# Substitutions in an antibody Fv against a Halovivax HalOD1 domain

## The starting design

The starting design is an antibody Fv modelled against a HalOD1 output domain-containing protein from Halovivax.

Target: MTTPTPSTNSHRRDLTMAITDAVADATDSEPLELTPLYEAIDPDALGALFAGRESTGKEITFTYEGRRVTVTDKSQVIVGKEQSV

Starting Fv: VH: QVQLVQSGAEVKKTGSSVKVSCKASGYTDDDYYMHWVRQAPGQALEWMGHFYIEGGVPKYNDKFKGRVTLTVDRSMSTAYMELSSLRSEDTAMYYCKTTDGPFDYWGQGTMVTVSS VL: DIVMTQSPDSLAVSLGERATINCKSSQSLAVSLKNNALLTWYQQKPGQPPKLLIYWADILASGVPDRFSGSGSGTDFTLTISSLQAEDVAVYYCQNSRSPPKTFGQGTKVEIK

Structure prediction before any mutation:
């Protein structure tokens, strides 16, 4: 049997907040002004990046609030520039 | 190790409600999702919704949103799925399962039979 | 809603031969340019809950034999059993794991010819 939960160094709530904070900063908005993250990606899916504490080499890139957002298996959140109008 | 144990089989009449429990053991914190999936006899799996245990926030499949209520009692480590206004087509095996990905644990299933 | 369509609905394969199951999503499940996609495969035997086989389209779950593999990206995915064994007789489901509702395909029944 595997351990019951992944490492807490990539806590789902903290990652969700990191994403929304980074996008709010990039769009000069408050976090509460953003659409819910689950409309862009199911936050439950982000947990797979941290499975078993072993690096998967995977990253997740999706569009949120008009920006490309990349989340790495080291919990780095990268927000791209605004897509062309 | 994680185990999910569900409540026993139910026989219900149309128009009533059912509440299925799913007790989780082996977790060290509440940082996980509980999903509910059902399967009518001989049919495909159907995702009903999930609930982020620590955050207390449900997300429903809109097909069921008006009739499904997901809740959790964190002190008892028990998740609940309540389906109201039961119809005969709600006859199915109801499963709880945890978080997507490599820690995808399933309960044993709860058979709910709805008859008029 | 993302519609998940599997083909074929049933498949009969001789022991030791290759079984191939296809799954198509109505919208992209991609989450990067490197063929990362949030597509999950399950195996279900009669009277049992589903069992995880593959997540992220191509990552084999712990304890699953290496005769199972997943491939594909975007909207088109494949589950392959390289050499069918008797214990592989089951129904196989793909699932959208990218966004709610996390819909399943209709299933593919695999039998021994």
């Amino acid at each position: 049997m595997t351990t019951p939960t992944p490492s807490t160094n990539s806590h789902r709530r903290d990652l969700t907040m990191a994403i929304t904070d980074a996008v709010a900063d990039a769009t000069d908005s408050e976090p509460l002004e953003l659409t819910p993250l689950y409309e862009a990606i199911d936050p439950d899916a982000l947990g797979a990046l941290f499975a078993g504490r072993e690096s998967t080499g995977k990253e997740i890139t999706f569009t949120y609030e008009g920006r490309r957002v990349t989340v790495t298996d080291k919990s780095q959140v990268i927000v791209g520039k605004e897509q062309s109008v | 190790q994680v185990q999910l144990v569900q409540s026993g089989a139910e026989v219900k009449k149309t128009g009533s409600s059912v509440k299925v429990s799913c007790k989780a053991s082996g977790y060290t914190d509440d940082d996980y999702y509980m999903h509910w999936v059902r399967q009518a006899p001989g049919q495909a799996l159907e995702w009903m919704g999930h609930f982020y245990i620590e955050g207390g926030v449900p997300k429903y499949n809109d097909k069921f949103k008006g009739r499904v209520t997901l809740t959790v009692d964190r002190s008892m480590s028990t998740a609940y799925m309540e389906l109201s206004s039961l119809r005969s087509e709600d006859t199915a095996m109801y499963y709880c399962k945890t978080t997507d990905g490599p820690f995808d644990y399933w309960g044993q299933g709860t058979m709910v039979t709805v008859s008029s | 809603d993302i519609v998940m369509t599997q083909s074929p609905d049933s498949l009969a394969v001789s022991l030791g031969e290759r079984a191939t199951i296809n799954c198509k999503s109505s919208q992209s499940l991609a989450v990067s340019l490197k063929n990362n996609a949030l597509l999950t495969w399950y195996q279900q035997k009669p009277g049992q809950p589903p069992k995880l086989l593959i997540y992220w389209a191509d990552i084999l779950a712990s304890g699953v034999p290496d005769r199972f593999s997943g491939s594909g990206s975007g909207t088109d995915f494949t589950l392959t059993i390289s050499s069918l064994q008797a214990e592989d007789v089951a129904v196989y489901y793909c699932q959208n794991s990218r966004s709610p509702p996390k819909t399943f395909g209709q299933g593919t029944k695999v039998e021994i010819k």

Numbering is sequential along each chain. VH lies against target H11, R12 and R13, both chains meet target D42 and D44, and VL reaches across target A48 and L49 to the stretch from K58 to T61.

All structures and binding effects here are computed, not measured. Each round alters the incumbent, the best design so far, and only substitutions that improve on it are carried forward.

## Round 1: VH G to A at position 55

The alanine form is predicted to grip the target about as tightly. This CDR-H2 glycine has no steady contact, and the added methyl group only grazes target R13, apparently too little to matter.

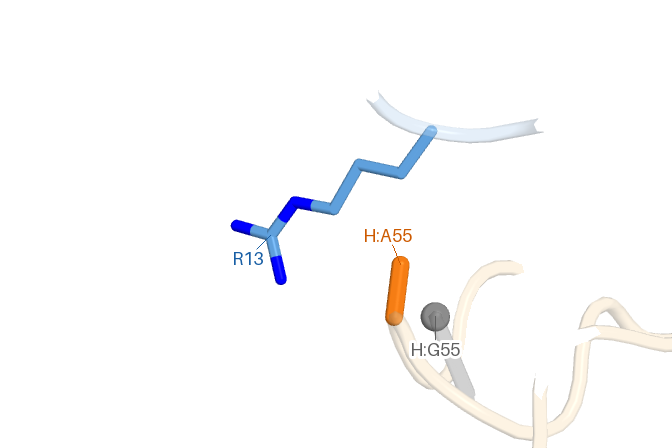
VH G to A at position 55 near target R13, with the old side chain gray, the new one orange and target residues blue. Each close-up shows one of several predicted models, with close polar atoms joined by dashes; some don't hold up in repeat predictions, and the text doesn't count them.

## Round 2: VH D to Y at position 100

Tyrosine here is a probable impairment. The CDR-H3 aspartate hydrogen-bonds through its backbone to target D44, despite their like charges. Tyrosine instead engages target P6 and S7, and the pose shifts, pulling VH D31 and Y33 off target R12 and VH Y33 off target D44. New contacts near the target's N-terminus seem poor compensation.

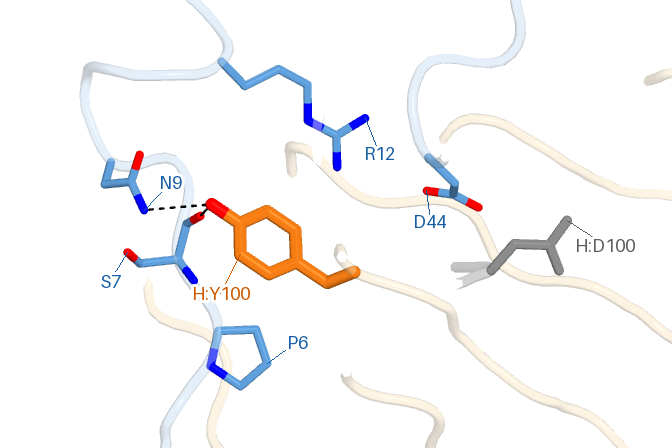
VH D to Y at position 100 with target P6, S7, N9, R12 and D44, the old binder overlaid on the new pose.

## Round 3: VH F to G at position 103

The predicted consequence is greatly weakened binding, with no reliable placement of the Fv. The phenylalanine only brushes target G52, so its contacts do not explain the loss. Its ring may support CDR-H3 from within, which flexible glycine could not do.

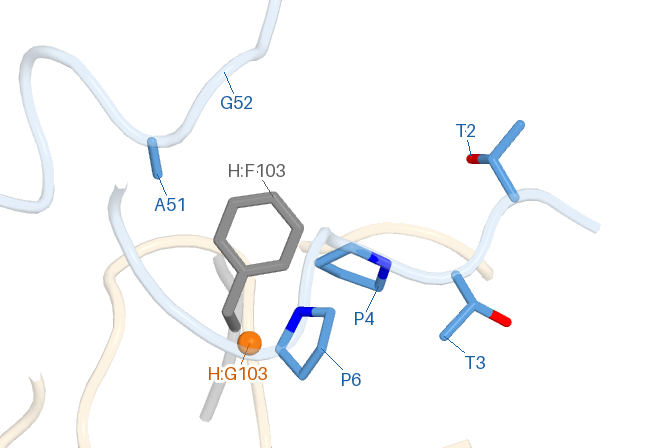
VH F to G at position 103 with target T2, T3, P4, P6, A51 and G52.

## Round 4: VL W to Y at position 56

The expected effect on affinity is beneficial, and this variant becomes the incumbent. The CDR-L2 tryptophan rests against target A48, L49, K58 and I60. Tyrosine keeps the contacts with A48 and L49 and hydrogen-bonds to the backbone of target A45 and L49. These polar anchors plausibly outweigh the lost nonpolar surface.

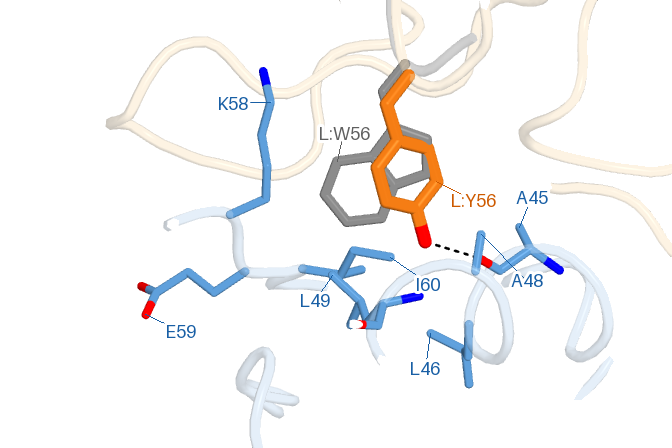
VL W to Y at position 56 with target A45, A48, L49, K58 and I60.

## Round 5: VH Y to Q at position 33

The glutamine form is predicted to grip far less tightly, and it finds no dependable pose. The CDR-H1 tyrosine lies against target R12 and D44, and this arrangement probably relies on its broad, rigid ring.

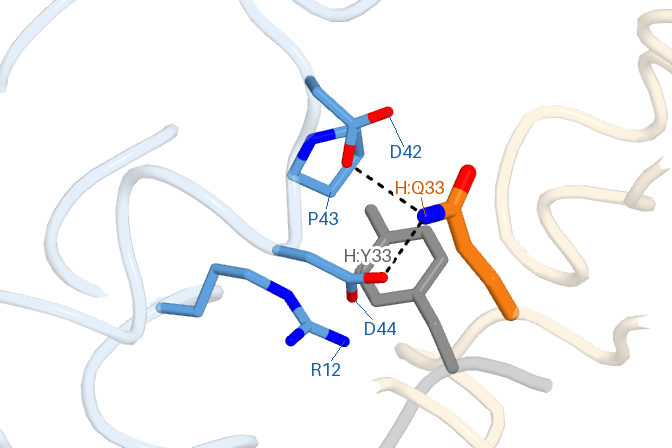
VH Y to Q at position 33 with target R12, D42, P43 and D44.

## Round 6: VL N to D at position 36

Aspartate here is a probable wash, so asparagine stays. The CDR-L1 asparagine touches target K58 and hydrogen-bonds to the backbone of target E59. Aspartate could pair with the lysine but scarcely reaches it. Meanwhile VL Y56 trades a backbone hydrogen bond with target A45 for one with E59.

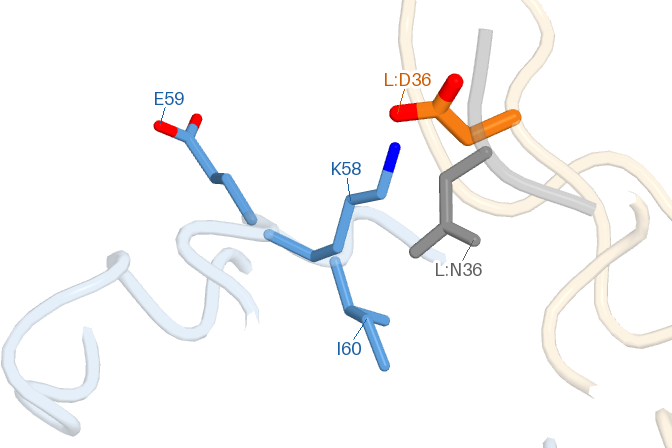
VL N to D at position 36 with target K58, E59 and I60.

## Round 7: VH E to V at position 54

Weakened binding is the predicted consequence. The CDR-H2 glutamate hydrogen-bonds to target H11 and R13, whereas valine only skims R13. VH D31 also loses a salt bridge to target R12. A short nonpolar side chain seems ill suited to this basic patch.

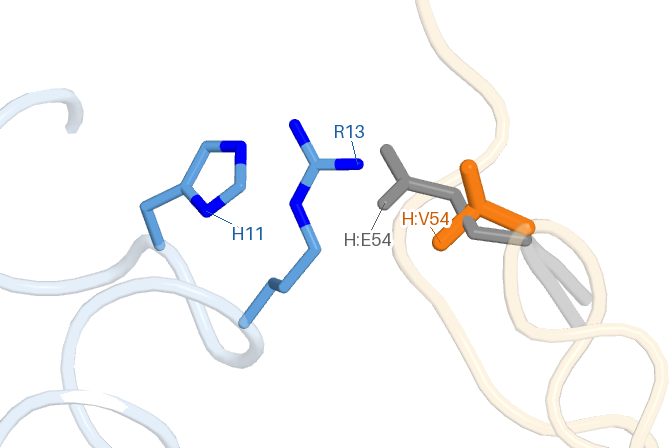
VH E to V at position 54 with target H11 and R13.

## Round 8: VH H to R at position 50

The expected effect on affinity is strongly detrimental, and no trustworthy pose emerges. The CDR-H2 histidine sits against target D42 and hydrogen-bonds to it. Arginine offers a complementary charge but may be too long for the space.

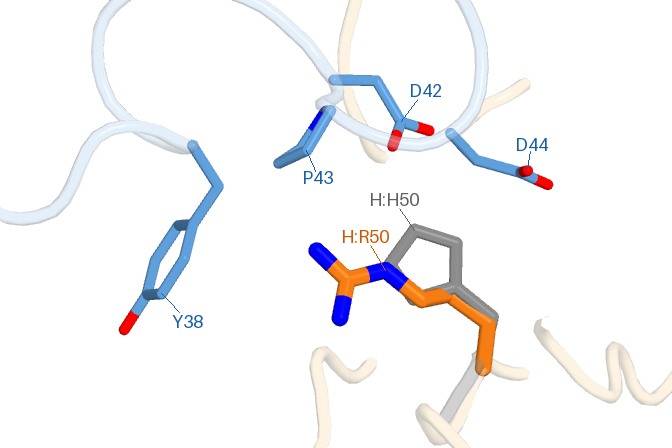
VH H to R at position 50, overlaid on the earlier pose, with target Y38, D42, P43 and D44.

## Round 9: VL S to Y at position 32

The tyrosine form is predicted to hold the target far less tightly, with its placement uncertain. The CDR-L1 serine makes only glancing contact with target E59, leaving little to lose. The bulky ring may instead crowd the loop against the target's strand.

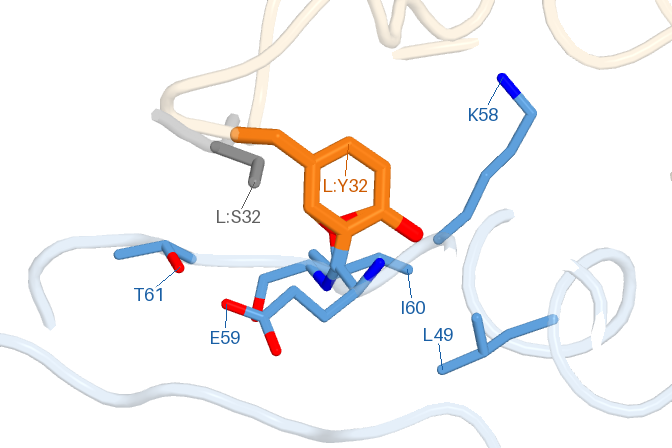
VL S to Y at position 32 with target L49 and K58 to T61.

## Round 10: VH Y to Q at position 33, VL N to D at position 36, VL R to L at position 98

This combination is a probable severe impairment, yielding no credible pose. Besides the contacts of VH Y33 and VL N36, the incumbent has hydrogen bonds from CDR-L3 R98 to the backbone of target A40 and D42. Glutamine alone causes a similar loss in round 5, so the leucine cannot be judged.

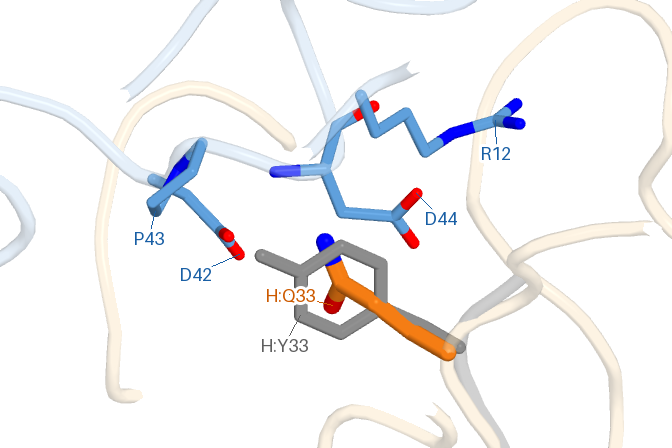
VH Y to Q at position 33, overlaid on the earlier pose, with target R12, D42, P43 and D44.

## Round 11: VH Y to Q at position 33, VL N to G at position 35, VL Y to W at position 56

The predicted consequence is strengthened binding, and all three substitutions enter the incumbent. VH Q33 gives up tyrosine's contact with target R12, but hydrogen-bonds to target D42 and D44 and touches P43. VL G35 lacks asparagine's backbone hydrogen bond to target K58. The restored VL W56 again spans target A48, L49, K58 and I60.

The pose shifts, giving VH D29 a salt bridge to target R13 while VH H50 loses its hydrogen bond to target D42. No single substitution can take the credit, but the value of Q33 evidently depends on its context.

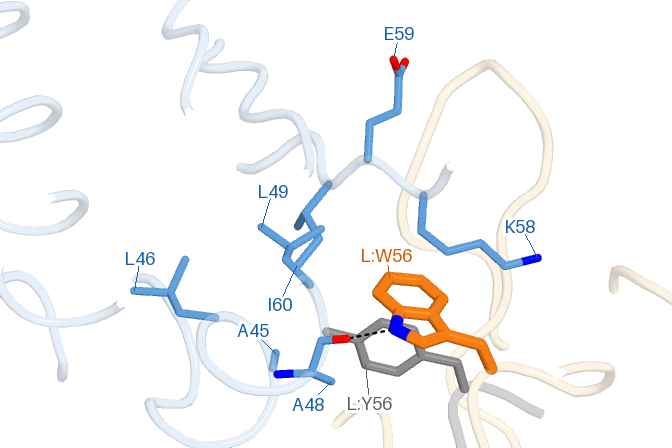
VL Y to W at position 56 with target A45, A48, L49, K58 and I60.

## Round 12: VL N to D at position 36

A beneficial effect on affinity is expected, and the aspartate joins the incumbent. It keeps asparagine's contact with target K58 and hydrogen bond to the backbone of E59, and adds a salt bridge to K58. VL K34 gains a hydrogen bond to the backbone of target G57. The altered pose or neighbouring glycine may permit the charge pairing absent in round 6.

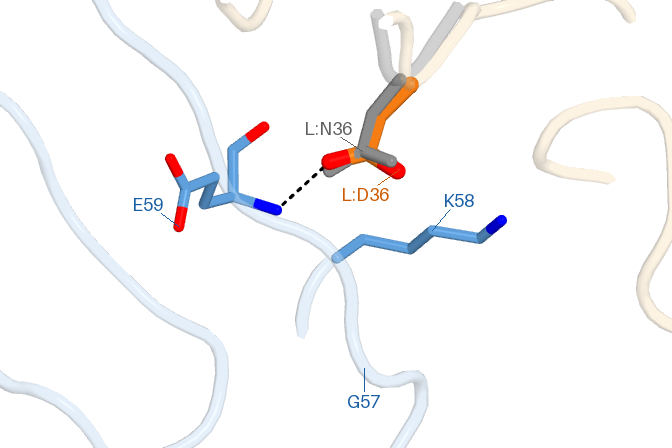
VL N to D at position 36 with target G57, K58 and E59.

## Round 13: VL D to R at position 36

The arginine form is predicted to grip much less tightly, and its pose is unresolved. A long, positive side chain replaces the acidic partner of target K58, so repulsion and crowding are likely causes.

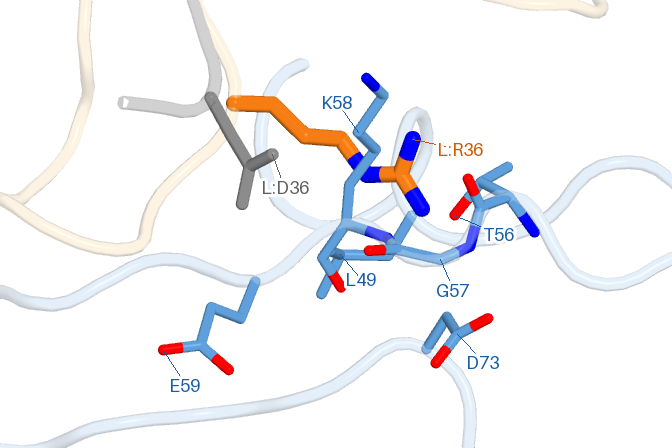
VL D to R at position 36, overlaid on the earlier pose, with target L49, T56 to E59 and D73.

## Round 14: VH G to L at position 55

Leucine here is a probable impairment. It lies against target Y38, which glycine hardly reaches, but VH Y52 loses its own contact with that ring. Unlike the small alanine of round 1, leucine may displace a better partner.

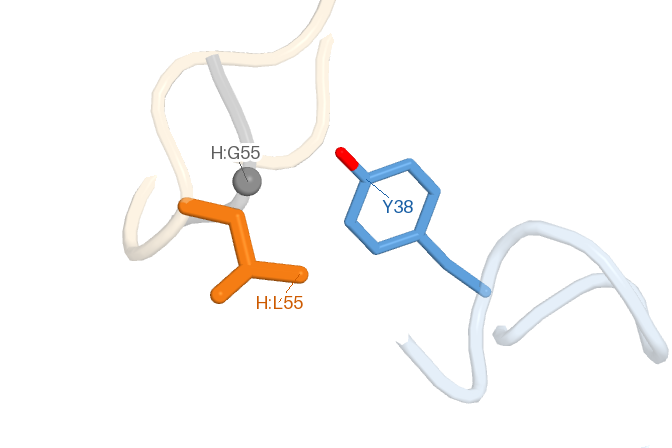
VH G to L at position 55 with target Y38.

## Round 15: VH D to A at position 31

Binding is predicted to be roughly preserved, and the incumbent stands. The CDR-H1 aspartate forms a salt bridge to target R12 and hydrogen bonds to N9, R12 and R13, while alanine has no steady contact. New contacts from VH D29 and Y32 to target S7 and N9 may compensate.

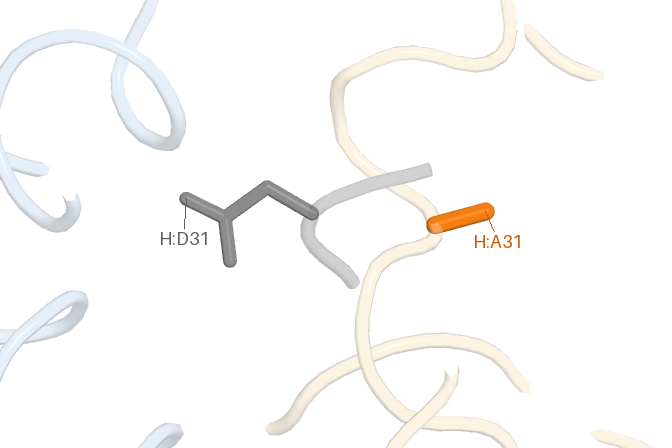
VH D to A at position 31, the old binder overlaid on the new pose, with no target residue near enough to draw.

## Round 16: VL W to F at position 56

Little effect on affinity is expected, so tryptophan stays. Phenylalanine covers the same target residues, A48, L49, K58 and I60, without tryptophan's hydrogen bond to the A48 backbone. An aromatic face appears sufficient in this pose.

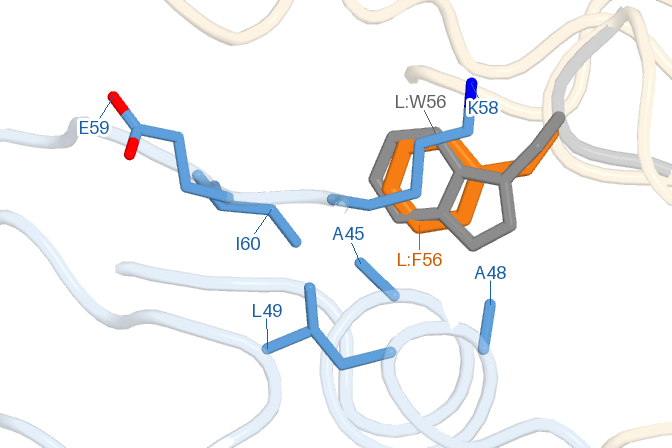
VL W to F at position 56 with target A45, A48, L49 and K58 to I60.

## Round 17: VH Y to L at position 52, VL D to S at position 58, VL I to V at position 59

This form is predicted to grip less tightly. VH L52 keeps tyrosine's contacts with target Y38 and P43. In CDR-L2, serine forfeits the salt bridge to target K58, and valine only grazes that lysine, where isoleucine meets both it and target T56. VH E54 also loses its salt bridge to target R13. Any of these losses may contribute.

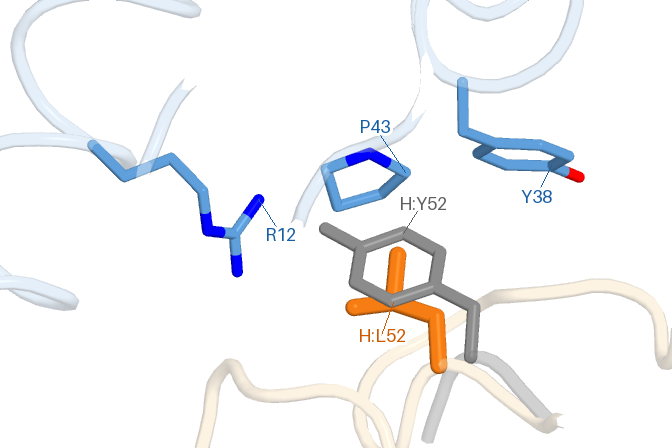
VH Y to L at position 52 with target R12, Y38 and P43.

## The final design

The best design comes from round 12 and differs from the start at VH Q33, VL G35 and VL D36. Its modelled interface is confident, and its predicted binding is far better than at the start.

Final Fv: VH: QVQLVQSGAEVKKTGSSVKVSCKASGYTDDDYQMHWVRQAPGQALEWMGHFYIEGGVPKYNDKFKGRVTLTVDRSMSTAYMELSSLRSEDTAMYYCKTTDGPFDYWGQGTMVTVSS VL: DIVMTQSPDSLAVSLGERATINCKSSQSLAVSLKGDALLTWYQQKPGQPPKLLIYWADILASGVPDRFSGSGSGTDFTLTISSLQAEDVAVYYCQNSRSPPKTFGQGTKVEIK

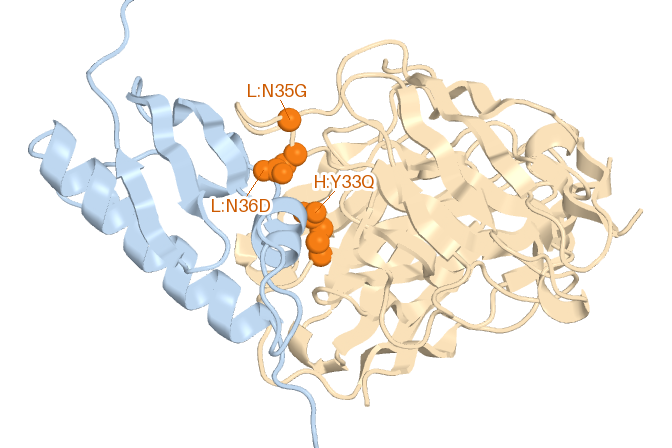
The whole final complex, with the target pale blue, the binder pale orange and side chains that differ from the start as orange spheres.

## What this target wants from a binder

The predictions favor acidic side chains at VL 36 and 58 around target K58, and glutamate at VH 54 facing target R13. Target A48, L49 and I60 suit an aromatic ring at VL 56, with the best choice depending on context. Target D42 and D44 take polar partners: VH H35, VL K102 and VH Q33, the last favored only in the company of VL G35 and W56.

The predictions also favor retaining VH H50, D100 and F103, whereas VH D31 appears replaceable. They disfavor bulky side chains at VH 55 and VL 32, and arginine at VH 50 or VL 36.